# Redesigning a helical minibinder against cytochrome b562

The target is cytochrome b562 from Vibrio, and the binder is a 69-residue minibinder.

Target sequence: MIRAMTVFLIGITMASSVWAHGDLGDTMKQMKSAFRDAAQAKSVASMKAAVADLSTLVEQSKHHEYDGDDLTAYHKGLQELTQALDTVQSDLDNNQLEQAKNDLRKVDDLRREYHKKTR

Starting binder: MTEIERMLDSGNPVLIYTAFRIVEDELEDRIEAGGESAEEDRRAYEALERLLENGSSSEVAARIRALLD

Structures and verdicts alike are computed: every statement about binding rests on how a model rates the predicted interface, and nothing here has been measured.

## Helices 1 and 2 against Gln40 and Lys101

The starting binder is the first parent, meaning the best design so far. The first design combines Glu3Tyr, Val14Tyr and Asp25Glu. In the parent, Glu3 on helix 1 touches the target's Gln40 and forms a salt bridge with its Lys101. On helix 2, Val14 rests against target Asn102 and Arg105, while Asp25 contacts Lys32 and pairs with Arg111 and Arg112. The trio ranks far worse, so the parent stays. No trustworthy complex is predicted, so there are no new contacts to read. Losing Glu3's charge opposite Lys101 may contribute, but the three substitutions can't be separated.

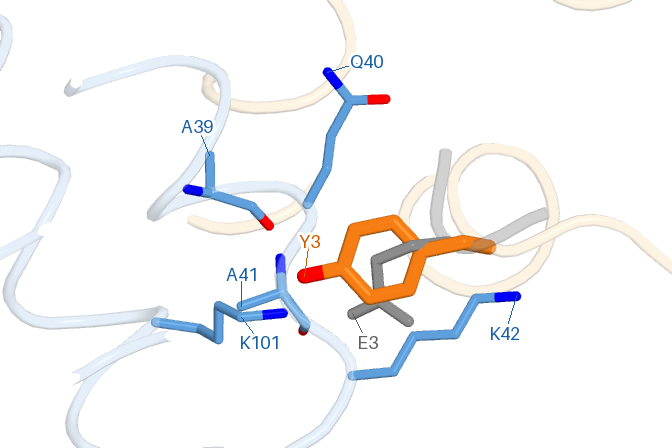
Binder Glu3Tyr laid onto the parent's pose, with the old side chain gray, the new one orange, and target residues Ala39, Gln40, Ala41, Lys42 and Lys101 blue. These views use one predicted model apiece and draw its polar contacts as dashes; a bond that most other predictions lack is treated as absent in the text.

The next design pairs Glu3Arg with Tyr17Arg. Glu3 has the contacts just described, and Tyr17, on helix 2, lies against the target's Arg105. The pair is predicted to be strongly damaging, and the parent is kept. Again the predicted complex is too uncertain to interpret. A likely reason is charge: both arginines would face a target surface that is already positive, near Lys101 and Arg105.

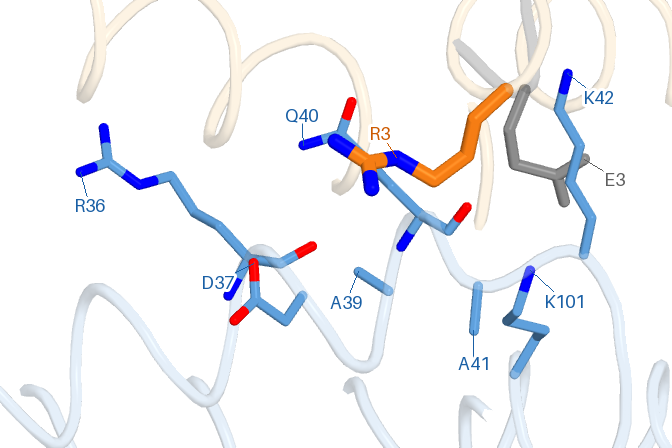
Binder Glu3Arg laid onto the parent's pose, with target residues including Gln40, Lys42 and Lys101.

Arg6Gly and Ile22Val come together next. Arg6 on helix 1 makes a salt bridge with target Glu98, though it also sits near the like-charged Lys101. Ile22 on helix 2 covers target Arg36, Ala39 and Gln40. This design ranks far worse than the parent, which remains in place, and no dependable pose emerges. Glycine gives up the charge that pairs with Glu98, and valine is slightly smaller than isoleucine; either could matter.

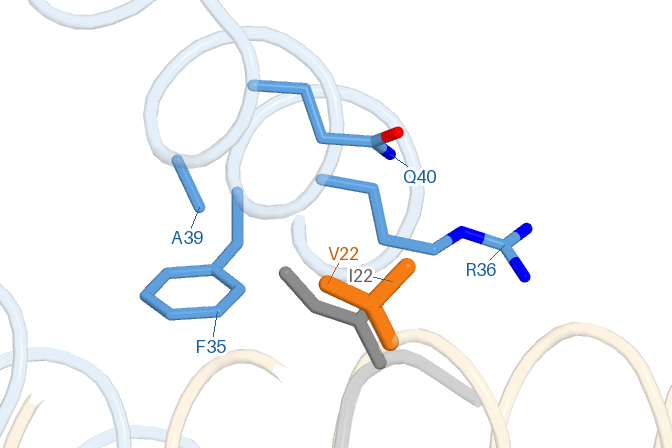
Binder Ile22Val laid onto the parent's pose, beside target Phe35, Arg36, Ala39 and Gln40.

## The middle of helix 2

Three helix 2 positions change at once: Leu15Tyr, Thr18Leu and Asp25His. Leu15 touches the target's Lys101. Thr18 sits against Phe35 and hydrogen-bonds to Arg105. Asp25 touches Lys32 and pairs with Arg111 and Arg112. Together they are predicted to be advantageous, and this design becomes the parent. Tyr15 now hydrogen-bonds to target Glu98 and still contacts Lys101. Leu18 reaches Phe35, Ala39, Lys101, Leu104 and Arg105, and His25 hydrogen-bonds to Asp108 and Arg111 while touching Lys32 and Phe35. On helix 1, Glu3 trades Lys101 for Lys42, Arg6 loses Glu98 and Met7 gains Ala39. The added nonpolar and polar contacts probably help, but the credit is shared.

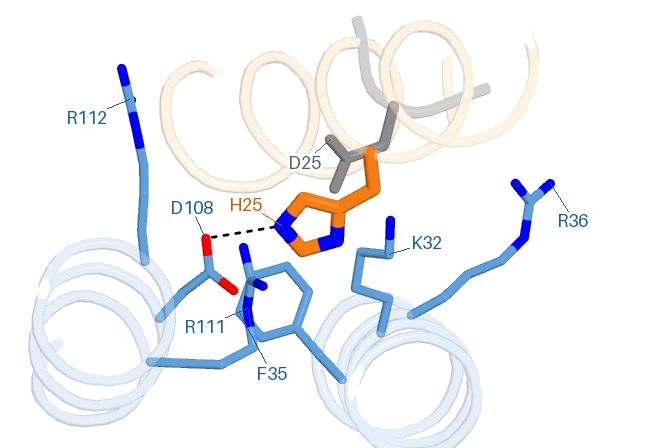
Binder Asp25His, with target Lys32, Phe35, Arg36, Asp108, Arg111 and Arg112.

Glu26Gln, on helix 2, is joined by Ser57Glu on helix 4. Neither parent residue holds a steady contact with the target. The pair is predicted to be tolerated, ranking about level with the parent, and it isn't carried forward. Neither new side chain gains a steady contact, which fits the lack of change.

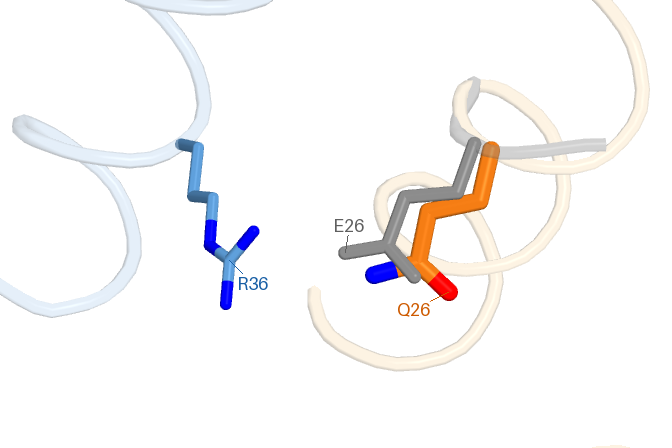
Binder Glu26Gln, with target Arg36.

Glu28Lys is a single substitution on helix 2. Glu28 forms a salt bridge with the target's Lys32. The change ranks worse, and the parent stands. Lys28 makes no steady contact, and the binder settles in a different pose. Like charges offer a simple explanation: a lysine here would repel Lys32 instead of pairing with it.

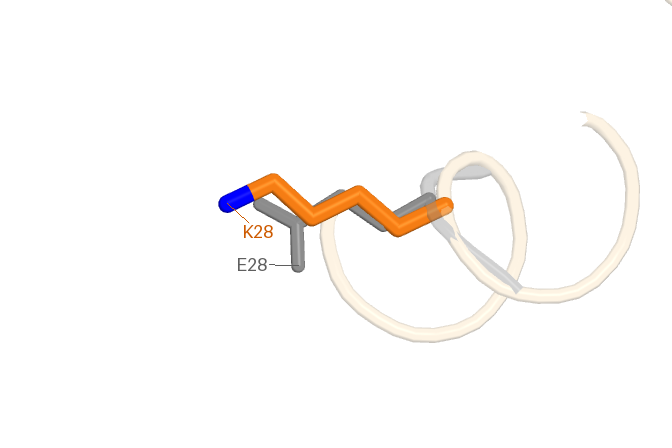
Binder Glu28Lys, with the old binder laid onto the new pose and no target residue close enough to be drawn.

Val14Tyr now appears by itself. In the current parent, Val14 contacts target Lys101, Asn102 and Arg105. The substitution is predicted to be damaging, so Val14 stays. Tyr14 touches Glu98 and Asn102 but gives up Lys101 and Arg105. Elsewhere, Asn12 gains a hydrogen bond to target Glu98 and Glu28 a salt bridge with Arg111, so the contact list alone doesn't explain the loss. Tyrosine's greater bulk may suit this spot poorly.

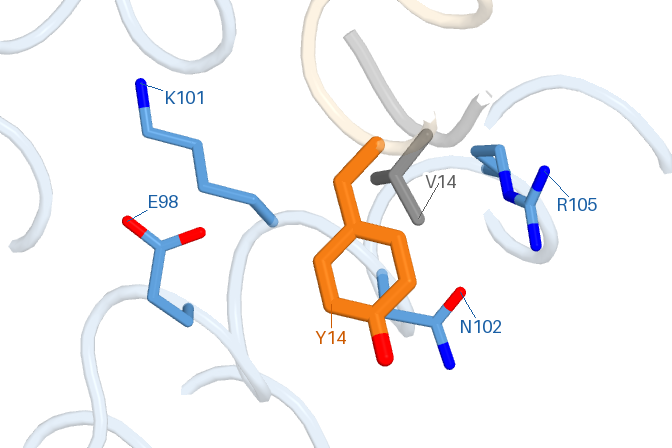
Binder Val14Tyr, with target Glu98, Lys101, Asn102 and Arg105.

## Helix 3 and the Lys32 and Arg36 side

On helix 3, Glu49 forms a salt bridge with the target's Arg112, and Glu49Gln removes its charge. The design ranks about the same as the parent, which is retained. Gln49 only grazes Arg112. The salt bridge therefore seems to add little to the prediction in this setting.

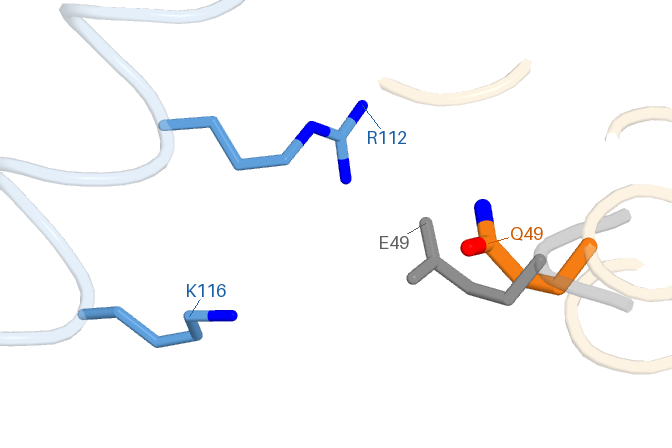
Binder Glu49Gln, with target Arg112 and Lys116.

Glu26Gln returns, this time with Leu52Gln on helix 3. Neither Glu26 nor Leu52 has a steady target contact in the parent. The pair ranks better and becomes the new parent. Still, neither glutamine touches the target steadily, so the contacts don't explain the gain. Leu52Gln does swap a nonpolar side chain for a polar one away from the interface, but it is never tested alone.

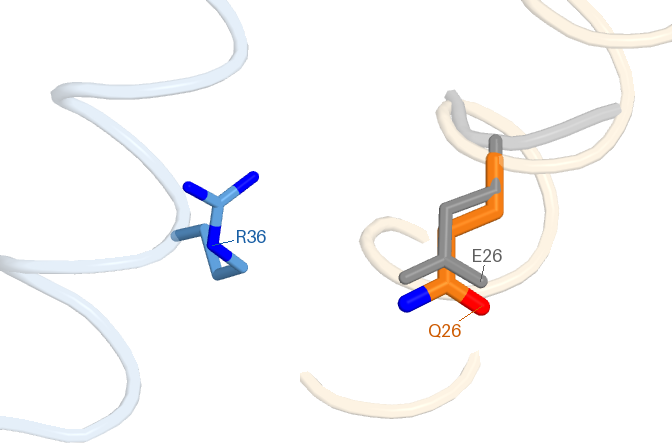
Binder Glu26Gln in this design, with target Arg36.

Ile22Leu alters only the shape of a nonpolar side chain. Ile22 lies against target Arg36 and Gln40. The substitution is predicted to be damaging, and isoleucine is kept. Leu22 actually touches more of the target, adding Phe35 and Ala39, so contact count is no guide here. The different branching may fit less well, though that is only a guess.

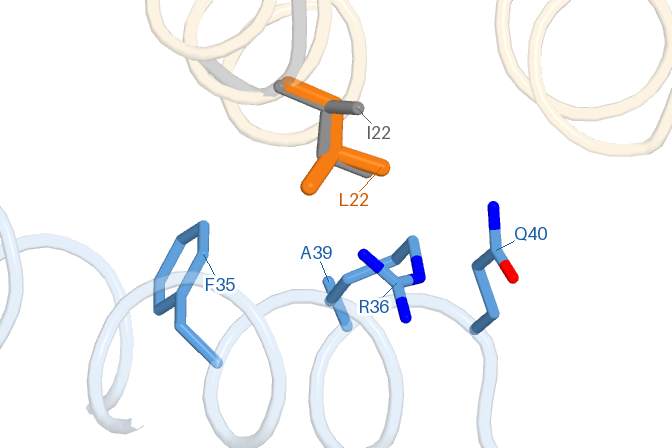
Binder Ile22Leu, with the old binder laid onto the new pose and target Phe35, Arg36, Ala39 and Gln40 shown.

The same Ile22Leu is then combined with Glu28Ser and Asp29Ser. Both acids, on helix 2, form salt bridges with target Lys32. This design ranks far worse, leaving the parent unchanged, and no reliable complex is predicted. Serine can't replace the lost negative charges, which probably adds to the cost already seen for leucine alone.

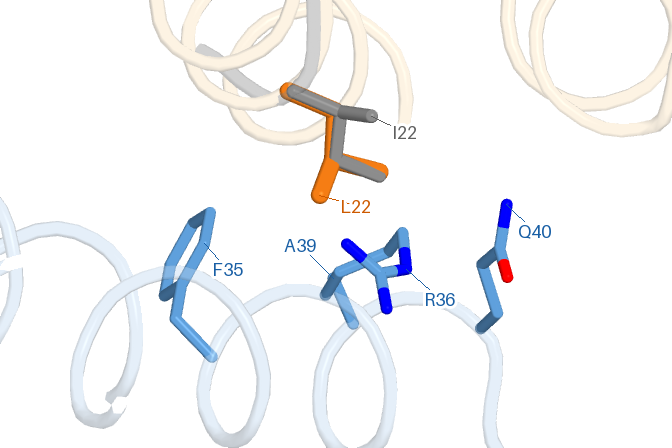
Binder Ile22Leu laid onto the parent's pose in the triple substitution, near target Phe35, Arg36, Ala39 and Gln40.

Arg6Asn and Asp29Met are tried together. Arg6 sits close to the like-charged Lys42 of the target, while Asp29 pairs with Lys32. The result is predicted to be severely damaging, and neither is adopted. Asn6 has no steady contact, Met29 still lies against Lys32, and the pose shifts. Methionine keeps contact but not charge, a plausible part of the loss.

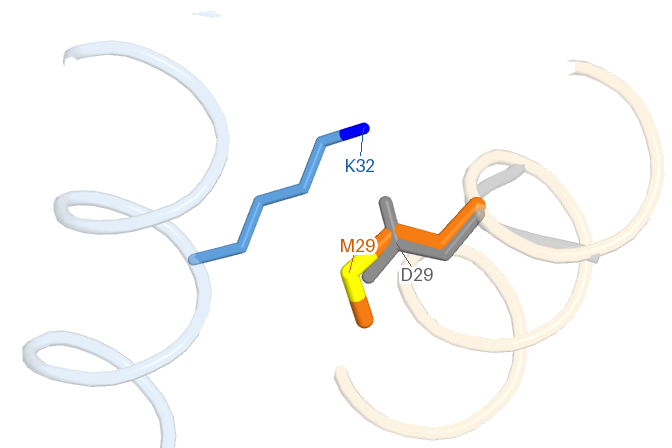
Binder Asp29Met, with the old binder laid onto the new pose and target Lys32 shown.

## The Arg112 edge and the nonpolar centre

Phe20, on helix 2, has no steady contact with the target, and Phe20Tyr adds a hydroxyl group. The substitution is predicted to be advantageous and is carried forward. Tyr20 makes only slight contact with target Arg112, while the binder's Arg21 comes near the like-charged Arg111. These changes explain little; a more polar side chain may simply suit the edge of the interface.

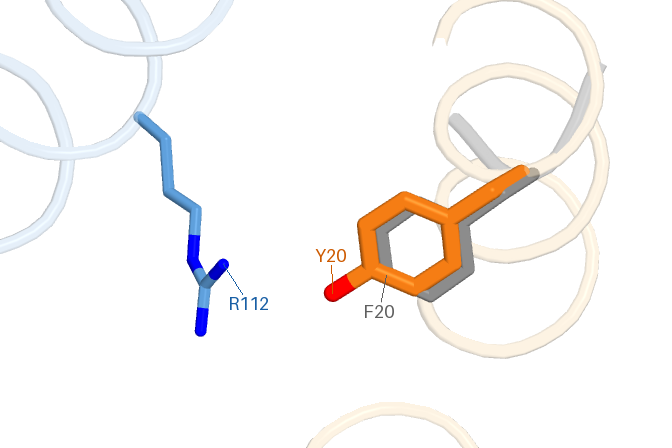
Binder Phe20Tyr, with target Arg112.

Leu18Lys comes with Glu32His, both on helix 2. Leu18 covers target Phe35, Ala39, Lys101, Leu104 and Arg105, and Glu32 lightly touches His115. The pair ranks far worse, so the parent keeps both residues, and no usable pose is predicted. Lysine would put a positive charge among nonpolar residues and beside Lys101 and Arg105, a likely problem.

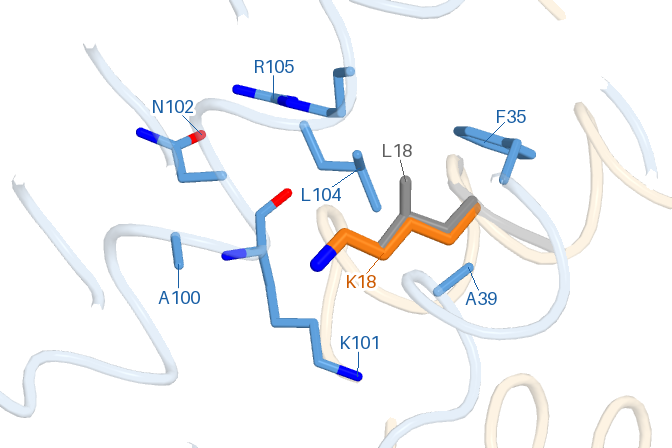
Binder Leu18Lys laid onto the parent's pose, with target residues including Phe35, Ala39, Lys101, Leu104 and Arg105.

Three acidic positions change next: Glu24Lys and Asp29Glu on helix 2, and Glu49Asn on helix 3. Glu24 and Glu49 each pair with target Arg112, and Asp29 pairs with Lys32. The combination is predicted to be highly damaging and is dropped. In a different pose, Glu29 pairs with Arg111 instead, while Lys24 and Asn49 have no steady contact. Lys24 would repel Arg112, a reasonable suspect, but the trio hides its individual effects.

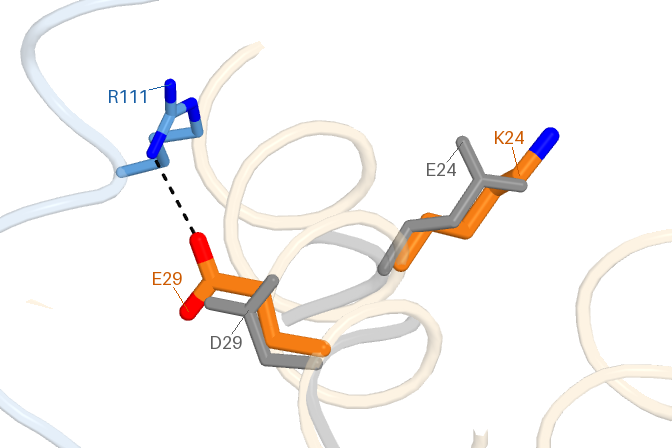
Binder Asp29Glu and Glu24Lys, with the old binder laid onto the new pose and target Arg111 shown.

Leu8Ala shortens a helix 1 side chain that makes no steady target contact. It is predicted to be tolerated, with no real change in rank, and the parent stays as it is. Ala8 is also without contact, although neighbouring Met7 gains the target's Gln40. Position 8 lies off the interface, consistent with the small effect.

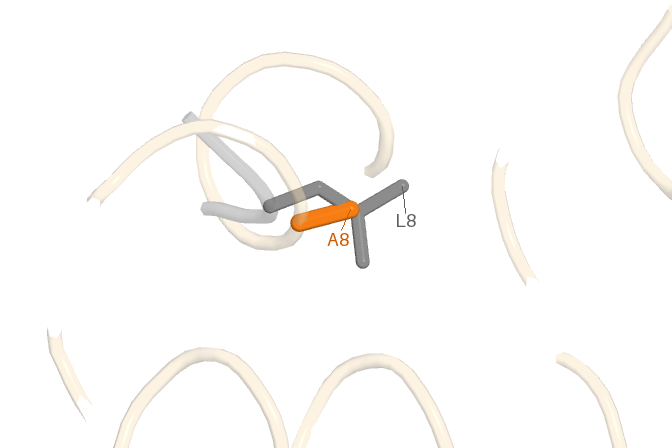
Binder Leu8Ala, with the old binder laid onto the new pose and no target residue close enough to be drawn.

Met7Asp, on helix 1, is paired with Tyr15Phe on helix 2. Met7 rests on target Ala39; Tyr15 hydrogen-bonds to Glu98 and contacts Lys101. The pair ranks far worse, and the parent is kept. Asp7 only skims Ala39, and Phe15 keeps Lys101 but loses Glu98. Either the charge placed by Ala39 or the missing hydroxyl could be responsible.

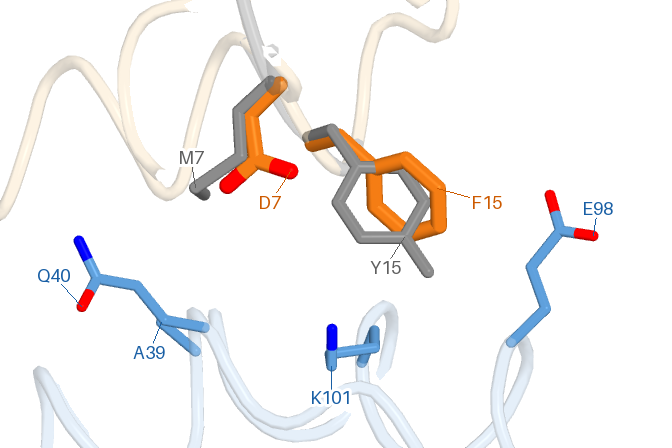
Binder Tyr15Phe and Met7Asp, with target Ala39, Gln40, Glu98 and Lys101.

The best design overall is the one completed by Phe20Tyr. It also carries Leu15Tyr, Thr18Leu, Asp25His, Glu26Gln and Leu52Gln, and it ranks far better than the starting binder.

Final binder: MTEIERMLDSGNPVYIYLAYRIVEHQLEDRIEAGGESAEEDRRAYEALERLQENGSSSEVAARIRALLD

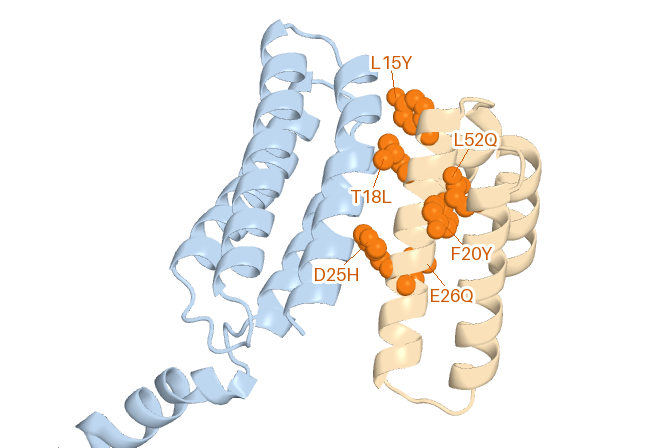
The whole final complex, with the target pale blue, the binder pale orange, and the side chains that differ from the start shown as orange spheres.

## What this target wants from a binder

The predictions favor a binder whose second helix carries most of the interface. At its centre, position 18 favors a nonpolar leucine over target Phe35, Ala39 and Leu104. Position 22 favors isoleucine: leucine alone ranks worse, and valine appears only in a failed pair. Position 14 favors compact valine over tyrosine. Tyrosine at 15 and histidine at 25 offer both contact surface and hydrogen bonds, though they arrive together with Leu18 and share its credit.

Around this centre, the target is rich in lysine and arginine. Acids suit position 28, where lysine alone ranks worse, and probably position 29, where every replacement fails but always in company. Glu3 and Glu24 look worth keeping on the same uncertain footing, while Glu49 tolerates glutamine. Above all, avoid adding positive charge opposite these basic residues. A basic side chain needs an acidic partner, as binder Arg21 has in target Asp108 and Asp109.

Positions away from the target, such as 8, 26, 52 and 57, accept change more readily, and some changes there accompany gains that contacts can't explain.